# Side-chain swaps in an antibody against a Belnapia CdiI protein

The target is a CdiI immunity protein domain-containing protein from Belnapia.

Target sequence: MAALYPHLAGFIQAWFHQDCDLDGDDAAIMAKVRQVTTPGERAVIAADIRRFLAGHRGSLADAAFLRHLEPDIDPSADGQPAAWLQEILRRLEES

Starting antibody Fv, with its heavy chain (HC) and light chain (LC) each numbered sequentially: VH: EVQLVQSGAEVKKPGSSVKVSCKASGGTLGLFSVSWVRQAPGQGLEWMGAIFPFRGTTNYAQKFQGRVTITADESTSTAYMELSSLRSEDTAVYYCARYRLLGTRFDYWGQGTLVTVSS VL: NFMLTQPHSVSESPGKTVTISCTRSSGSIGSSYVQWYQQRPGSAPTTVIYENNKRPSGVPDRFSGSIDSSSNSASLTISGLKTEDEADYYCQSRDKGTKEHIFGGGTKLTVL

This is the structural model for those sequences.
Amino acid sequence: MAALYPHLAGFIQAWFHQDCDLDGDDAAIMAKVRQVTTPGERAVIAADIRRFLAGHRGSLADAAFLRHLEPDIDPSADGQPAAWLQEILRRLEES
Amino acid sequence: EVQLVQSGAEVKKPGSSVKVSCKASGGTLGLFSVSWVRQAPGQGLEWMGAIFPFRGTTNYAQKFQGRVTITADESTSTAYMELSSLRSEDTAVYYCARYRLLGTRFDYWGQGTLVTVSS
Amino acid sequence: NFMLTQPHSVSESPGKTVTISCTRSSGSIGSSYVQWYQQRPGSAPTTVIYENNKRPSGVPDRFSGSIDSSSNSASLTISGLKTEDEADYYCQSRDKGTKEHIFGGGTKLTVL
């Protein structure tokens, strides 16, 4: 089984885990991510997000999210991982 | 729409155990935390513990550590809570509740299960 | 674990405003989000405020929440009180050290 989105999978598993609400909301978590990562590290995560979103639409994104990213929790509101990933992408690319 | 449906009321003797089920309909429990919260007659809400069904990770309130076991069956979208060594003060309504980490709250609650412990 | 202390009961007339306090015993109230739940007799709780001051869809804007670091407390404020608001209200937050969910003792709101 080949990892198709290794940087995105690792990022989700590291930052959106079973107790991530103790770090705050998505904005607070992403501020911490930007504080401790380099632009290069964020760029490879962003590239994985773009490839994921280009390859999956609608309900296909739900199944692909589980299969390829193996999350511990559902970090999206109401099971909308594509919309959530678009927001995460925007936050990754903030200065 | 997600609904959490719990098993029916139980009457138990002191020293015995009870196992309450909580089935999700209209959705899954897999990527959500499921907690058990009890409420003794005329009393407040008391959190007992939680499970993350996908990984099977549990967290128990220290007060119930050693007496409570929370499990889940992903194939049936059902969580279970077992409380052992029952005492009369365990008489309560037991709720399951789904906890969401984005928009942080218990967003869906079961109808409650009355467990009565009497000699 | 910290404790969350609420007044036992509060009462106020229809159309008026009531505030229910939730005081945290140790550590900062701001270190974890505070939620508020409404429970009518015979029913499961429902959320009226989450993440300190946000309302779920369907909760009227006369319900509001706030945090006060100086008193180390959260508050639920209900303006324009209606008889249907008569219920028990619970605050809830998480303890970062134990990862447990802590509920306040609950407040009975009477609308007279």

All structures and outcomes here are computed predictions, not laboratory measurements.

Trial 1. The swaps are HC L102→D, LC Y33→L and LC K99→R. In the starting design, HC L102 rests on target P75, LC Y33 meets target G24 and D25, and LC K99 forms a salt bridge with target D19. Together the swaps are predicted to be detrimental to binding, so the start remains the working design. The variant cannot be placed reliably on the target. One possible cause is the added negative charge near an acidic surface.

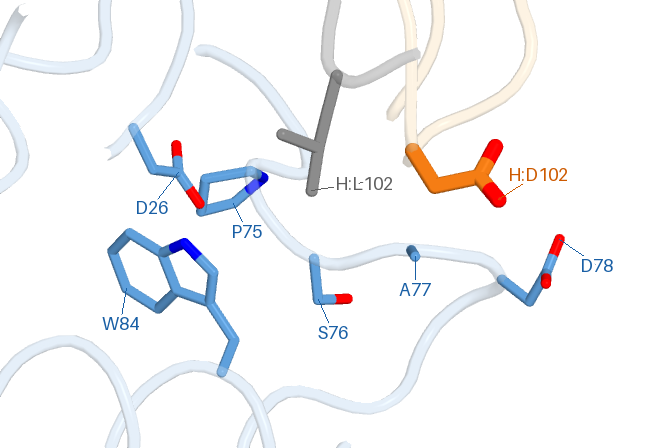
HC L102→D laid onto the starting pose near target D26, P75 and D78, with the old side chain gray, the new one orange and target residues blue. Only one of the repeated predictions is pictured each time, with dashes for its possible hydrogen bonds; some don't hold up in repeat predictions, and the text doesn't count them.

Trial 2. HC L102→R alone replaces the leucine that touches target P75. Under this swap, predicted affinity goes up sharply, and the variant becomes the working design. The arginine still touches P75, adds a salt bridge to target D26 and hydrogen-bonds to the backbone of target C20 and G24. Elsewhere, HC R98 pairs with target D78. Arginine probably suits this spot because its long stem preserves packing while its positive tip reaches an acid and backbone oxygens.

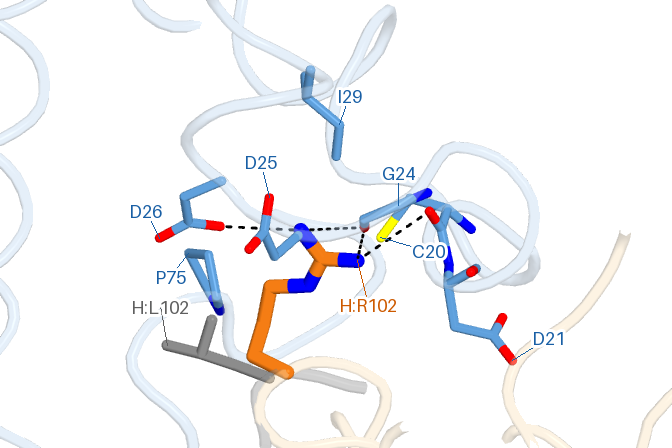
HC L102→R with target C20, G24, D25, D26 and P75.

Trial 3. LC R94→W replaces an arginine that forms salt bridges with target D19 and D21 and leans on target L22. Swapping in tryptophan is expected to leave a much weaker binder, and the arginine stays. No dependable bound structure emerges, but a bulky neutral ring is unlikely to compensate for two lost charge pairs.

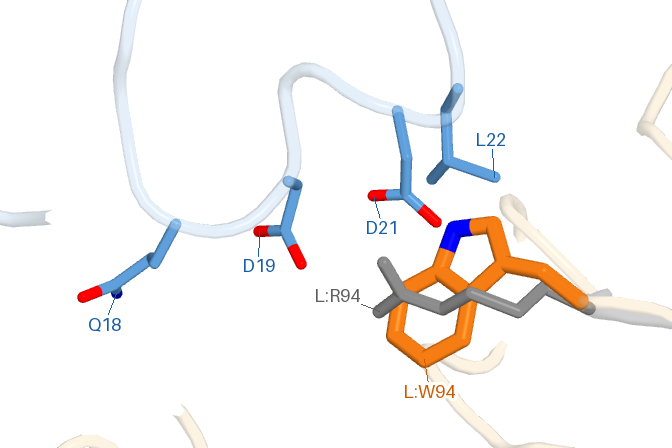
LC R94→W laid onto the earlier pose beside target D19, D21 and L22.

Trial 4. LC R94→Y puts tyrosine in place of the same arginine, the partner of target D19 and D21. This variant is computed to bind far more weakly than the working design and is dropped. Its position on the target is also uncertain. Tyrosine can donate a hydrogen bond, but that seems a poor substitute for a positive charge.

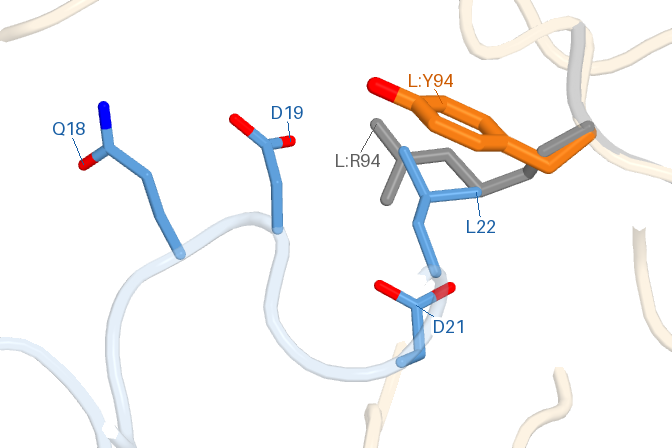
LC R94→Y laid onto the earlier pose beside target D19, D21 and L22.

Trial 5. HC R55→Y, HC L101→I and LC Y33→R come together. Beforehand, HC R55 pairs with target D72, HC L101 touches target Q18, D19, D21 and I73, and LC Y33 hydrogen-bonds to the target's D25 backbone. In this variant, modelled binding is weaker than in the working design, which is retained. HC Y55 hydrogen-bonds to D72, HC I101 packs much as leucine does, and LC R33 bonds to the D21 backbone. Losing the D72 salt bridge may matter, as may a lost backbone bond between HC L31 and target D74.

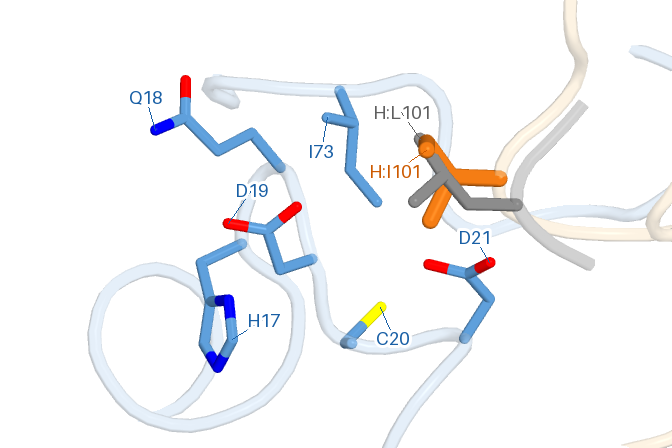
HC L101→I among target Q18, C20, D21 and I73.

Trial 6. The swaps are HC L31→F, R55→H and Y99→D. HC L31 lies against target L66 and P71 through D74, HC R55 pairs with target D72, and HC Y99 hydrogen-bonds to target D21. Interaction is predicted to be strongly disfavoured, and none is kept. The phenylalanine retains most packing but loses the backbone bond to D74, histidine trades the salt bridge for a hydrogen bond, and aspartate finds no stable partner. Repulsion between that aspartate and target D21 may add to the cost.

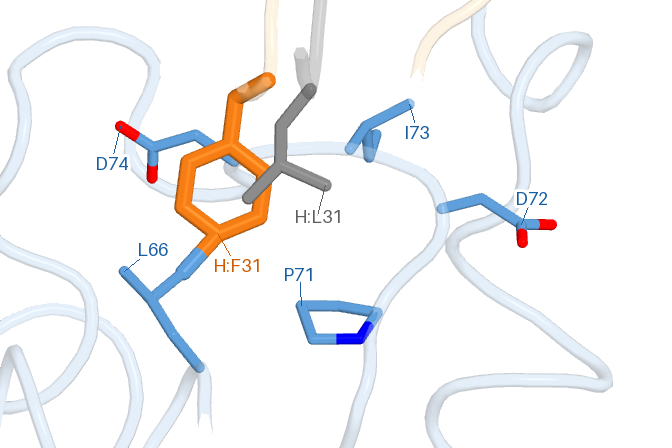
HC L31→F with target L66, P71, I73 and D74.

Trial 7. This trial combines HC F32→R, HC Y99→F and LC Y33→F. HC F32 touches target D74, A77 and D78, while the two tyrosines hydrogen-bond to target D21 and the D25 backbone, respectively. The set is predicted to harm binding and is discarded. HC R32 only grazes D78, HC F99 loses steady contact, and LC F33 packs without a hydrogen bond. The tyrosine hydroxyls look useful, though their loss cannot be separated from that of the ring at HC 32.

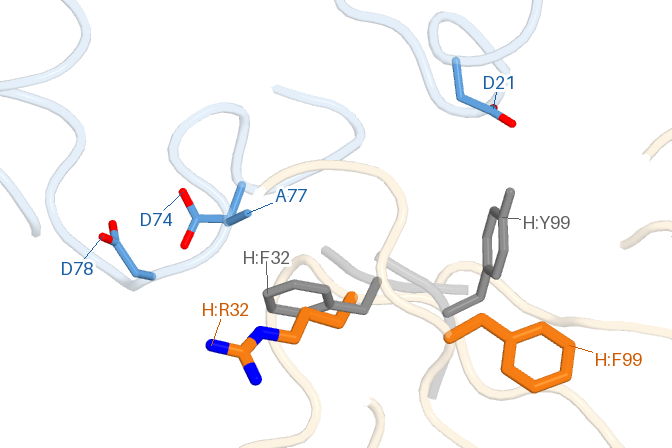
HC F32→R and Y99→F with target D21, D74, A77 and D78.

Trial 8. HC G30→R replaces a glycine that has no lasting contact with the target. Computed affinity goes up, and the swap joins the working design. The arginine hydrogen-bonds to the backbone of target P71, and HC F52 gains contact with target D72, although HC L31 and F32 lose some packing. The new bond, with added positive charge near target E70 and D72, plausibly outweighs those losses.

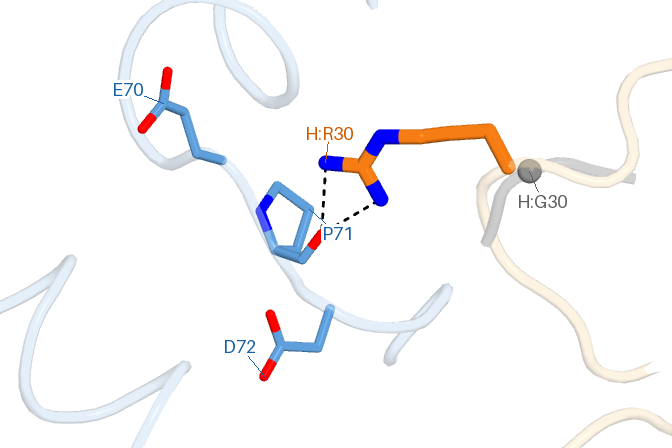
HC G30→R beside target E70, P71 and D72.

Trial 9. The swaps are HC L31→Y, HC Y99→R and LC K96→P. HC L31 sits against target L66, I73 and D74, HC Y99 bonds to target D21, and LC K96 touches target L22. Swapping in all three is expected to weaken the binder greatly, so the working design stands. With no trustworthy pose, contacts cannot explain the result. Crowding at HC 31, loss of the HC 99 tyrosine or a proline-distorted loop could each contribute.

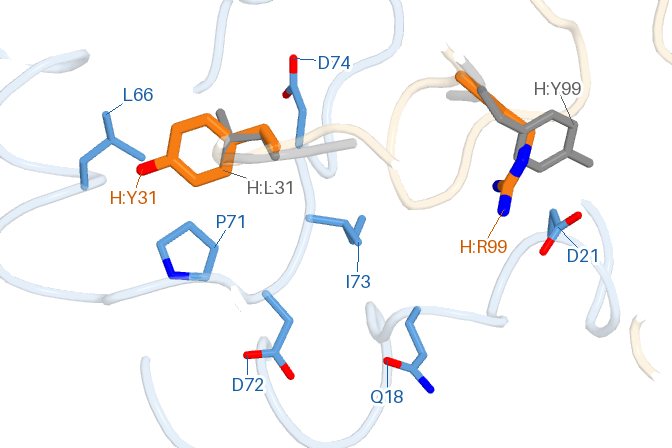
HC L31→Y and Y99→R laid onto the earlier pose near target D21, L66, I73 and D74.

Trial 10. HC T57→L and HC R100→I accompany LC R94→Y. HC T57 brushes target Q18, HC R100 bonds to the backbone of target A77, and LC R94 bridges target D19 and D21. The variant is predicted to bind far more weakly than the working design and is set aside. Its bound arrangement is unresolved. LC R94→Y is very costly alone in trial 4, so this result says little about the other two swaps.

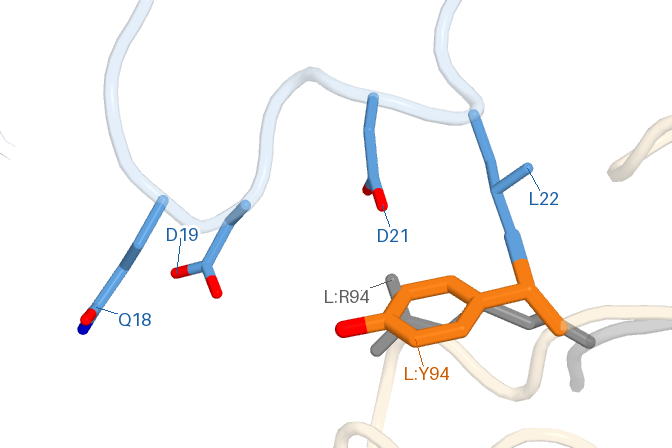
LC R94→Y with target Q18, D19, D21 and L22.

Trial 11. The swaps are HC F32→Y, F54→R and L101→S. HC F32 now only skims target D74, HC F54 rests on target D72, and HC L101 touches target Q18, D21 and I73. In this variant, modelled binding is stronger, and all three enter the working design. HC Y32 settles against D74, HC R54 forms a salt bridge with D72 and bonds to the target's E70 backbone, and HC S101 bonds to the Q18 backbone. HC R100 also gains a salt bridge to D74, while HC L31 loses its backbone bond there. Polar groups probably match this surface better than the hydrophobic ones they replace, but no single swap can take the credit.

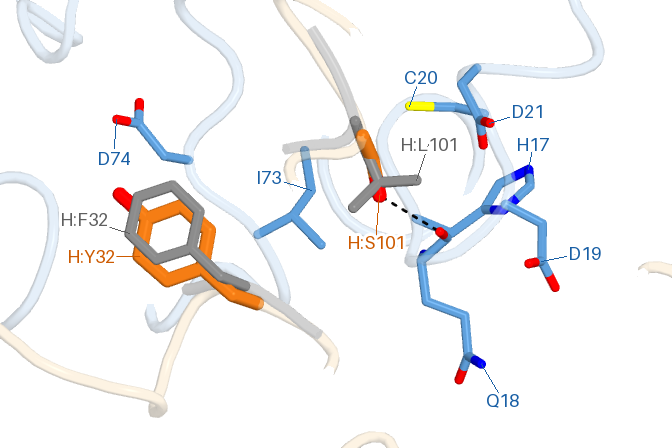
HC L101→S and F32→Y with target Q18, D21, I73 and D74.

Trial 12. HC T57→N changes a threonine that now hydrogen-bonds to target Q18. Interaction is predicted to be essentially unaffected, and threonine is retained. Asparagine also bonds to Q18, suggesting that either small polar side chain can do the job.

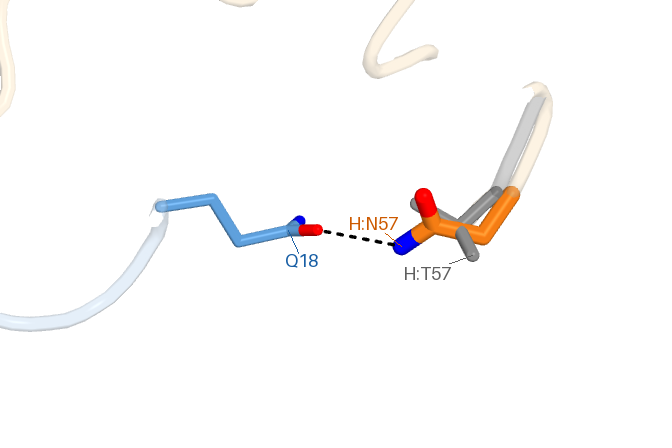
HC T57→N beside target Q18.

Trial 13. LC R94→S shortens the residue that pairs with target D19 and D21. Applied to the working design, it is predicted to be detrimental and is not adopted. Serine makes only faint contact with target D21 and L22, though HC L31 and Y32 gain hydrogen bonds to target D74. The penalty is smaller than for tryptophan or tyrosine in the earlier design, which suggests that losing the charge hurts and adding a ring compounds it.

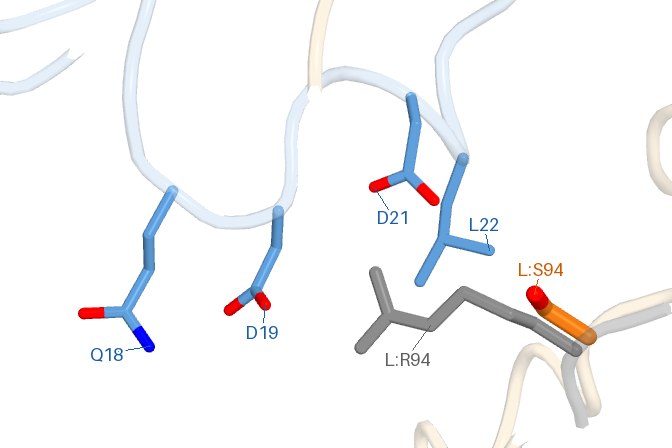
LC R94→S with target D19, D21 and L22.

Trial 14. This trial combines HC F52→H, HC T104→K and LC K99→Y. HC F52 covers target Q18, D72 and I73, HC T104 touches target D21, and LC K99 pairs with target D19. Predicted affinity goes down, leaving the working design unchanged. The histidine and lysine gain hydrogen bonds to the backbone of target D72 and G24, respectively, but HC 52 loses I73 and LC 99 loses its salt bridge. The added bonds apparently do not repay those losses.

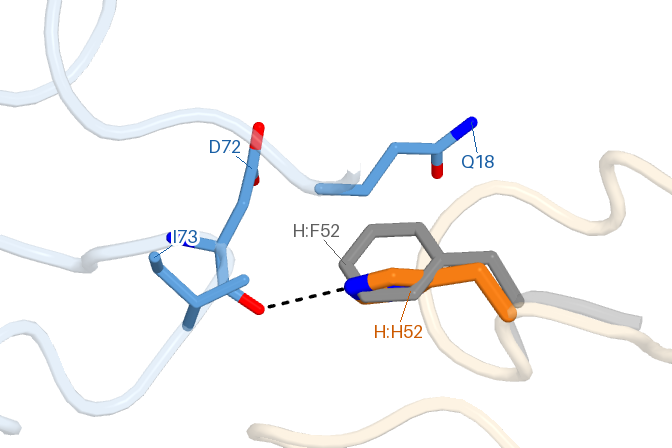
HC F52→H with target Q18, D72 and I73.

Trial 15. The swaps are HC L31→N, HC R55→W and LC Y33→Q. HC L31 contacts target L66, P71, I73 and D74, HC R55 engages target Q13 and D72, and LC Y33 meets target G24 and D25. Swapping these in is expected to give a much weaker binder, and none is carried forward. Each new residue makes hydrogen bonds, yet HC 31 leaves L66, HC 55 loses its salt bridge and HC R30 loses its bond to P71. LC E51 also sits close to the like-charged target D25. Poorer packing and charge matching likely share the blame.

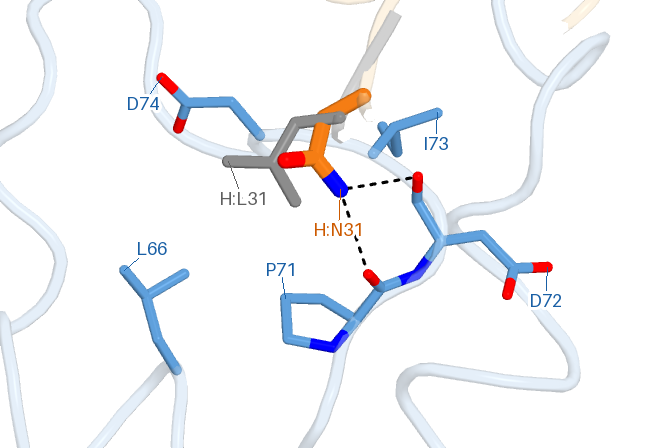
HC L31→N with target L66, P71, D72 and I73.

Trial 16. HC R30→K, L31→F and Y32→D alter consecutive residues. HC R30 bonds to the target's P71 backbone, HC L31 lies on the patch around target L66 and I73, and HC Y32 touches target D74. The variant is computed to bind more weakly than the working design and is not kept. Phenylalanine preserves much of the packing, but lysine scarcely reaches target D72 and aspartate holds no contact. HC R100 also loses its bonds to target D74 and S76. Lysine's shorter reach and a new acid near D74 are plausible causes.

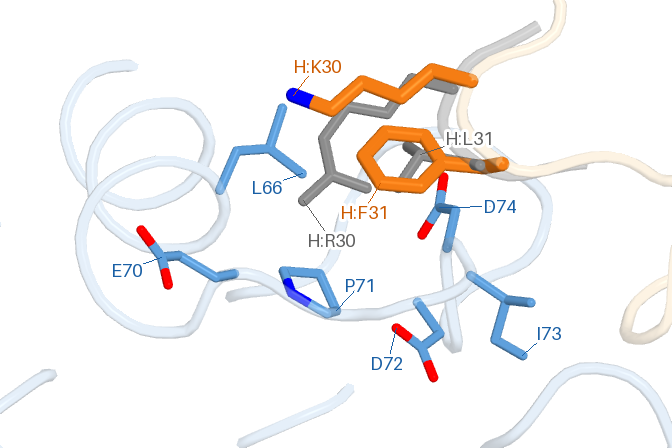
HC L31→F and R30→K with target L66, P71, D72 and I73.

The best design overall is the one from trial 11. It carries HC G30→R, F32→Y, F54→R, L101→S and L102→R with an unchanged LC. Its interface is modelled with confidence, and it is predicted to bind far more strongly than the start.

Final sequence: VH: EVQLVQSGAEVKKPGSSVKVSCKASGGTLRLYSVSWVRQAPGQGLEWMGAIFPRRGTTNYAQKFQGRVTITADESTSTAYMELSSLRSEDTAVYYCARYRSRGTRFDYWGQGTLVTVSS VL: NFMLTQPHSVSESPGKTVTISCTRSSGSIGSSYVQWYQQRPGSAPTTVIYENNKRPSGVPDRFSGSIDSSSNSASLTISGLKTEDEADYYCQSRDKGTKEHIFGGGTKLTVL

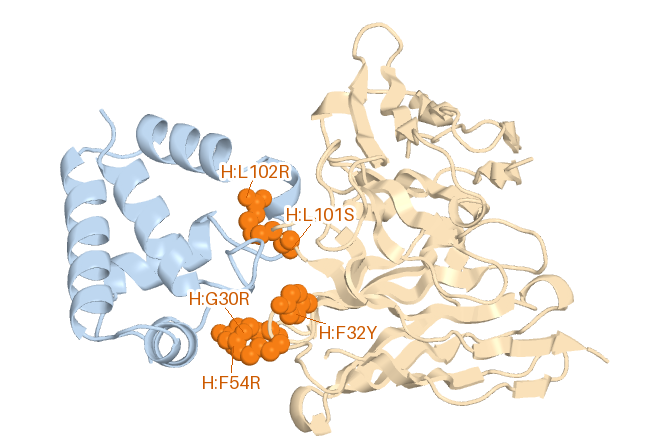
The whole final complex, with the target pale blue, the binder pale orange and side chains that differ from the start as orange spheres.

Against this target, the predictions favour positive side chains placed where they can reach its aspartates. On one side, HC R102 pairs with target D26, LC R94 with target D19 and D21, and LC K99 with D19. On the other, HC R54 and R55 pair with target D72 and HC R100 with target D74, while HC R30 bonds to the target's P71 backbone. Single swaps support arginine at HC 102, HC 30 and LC 94. The rest of these pairings rely on modelled contacts and combined swaps.

Around those charges, the predictions favour hydrophobic packing from HC L31 and F52, tyrosines at HC 32, HC 99 and LC 33, and small polar residues at HC 57 and 101. They argue against neutral replacements for LC R94, especially aromatic ones, and every combination that adds an aspartate or replaces HC L31 or R55 fares worse. Positive charge alone is no guarantee, since sets placing arginine at HC 32, HC 99 or LC 33 also lose ground. The favoured arginines gain a specific partner on the target while leaving the existing salt bridges intact.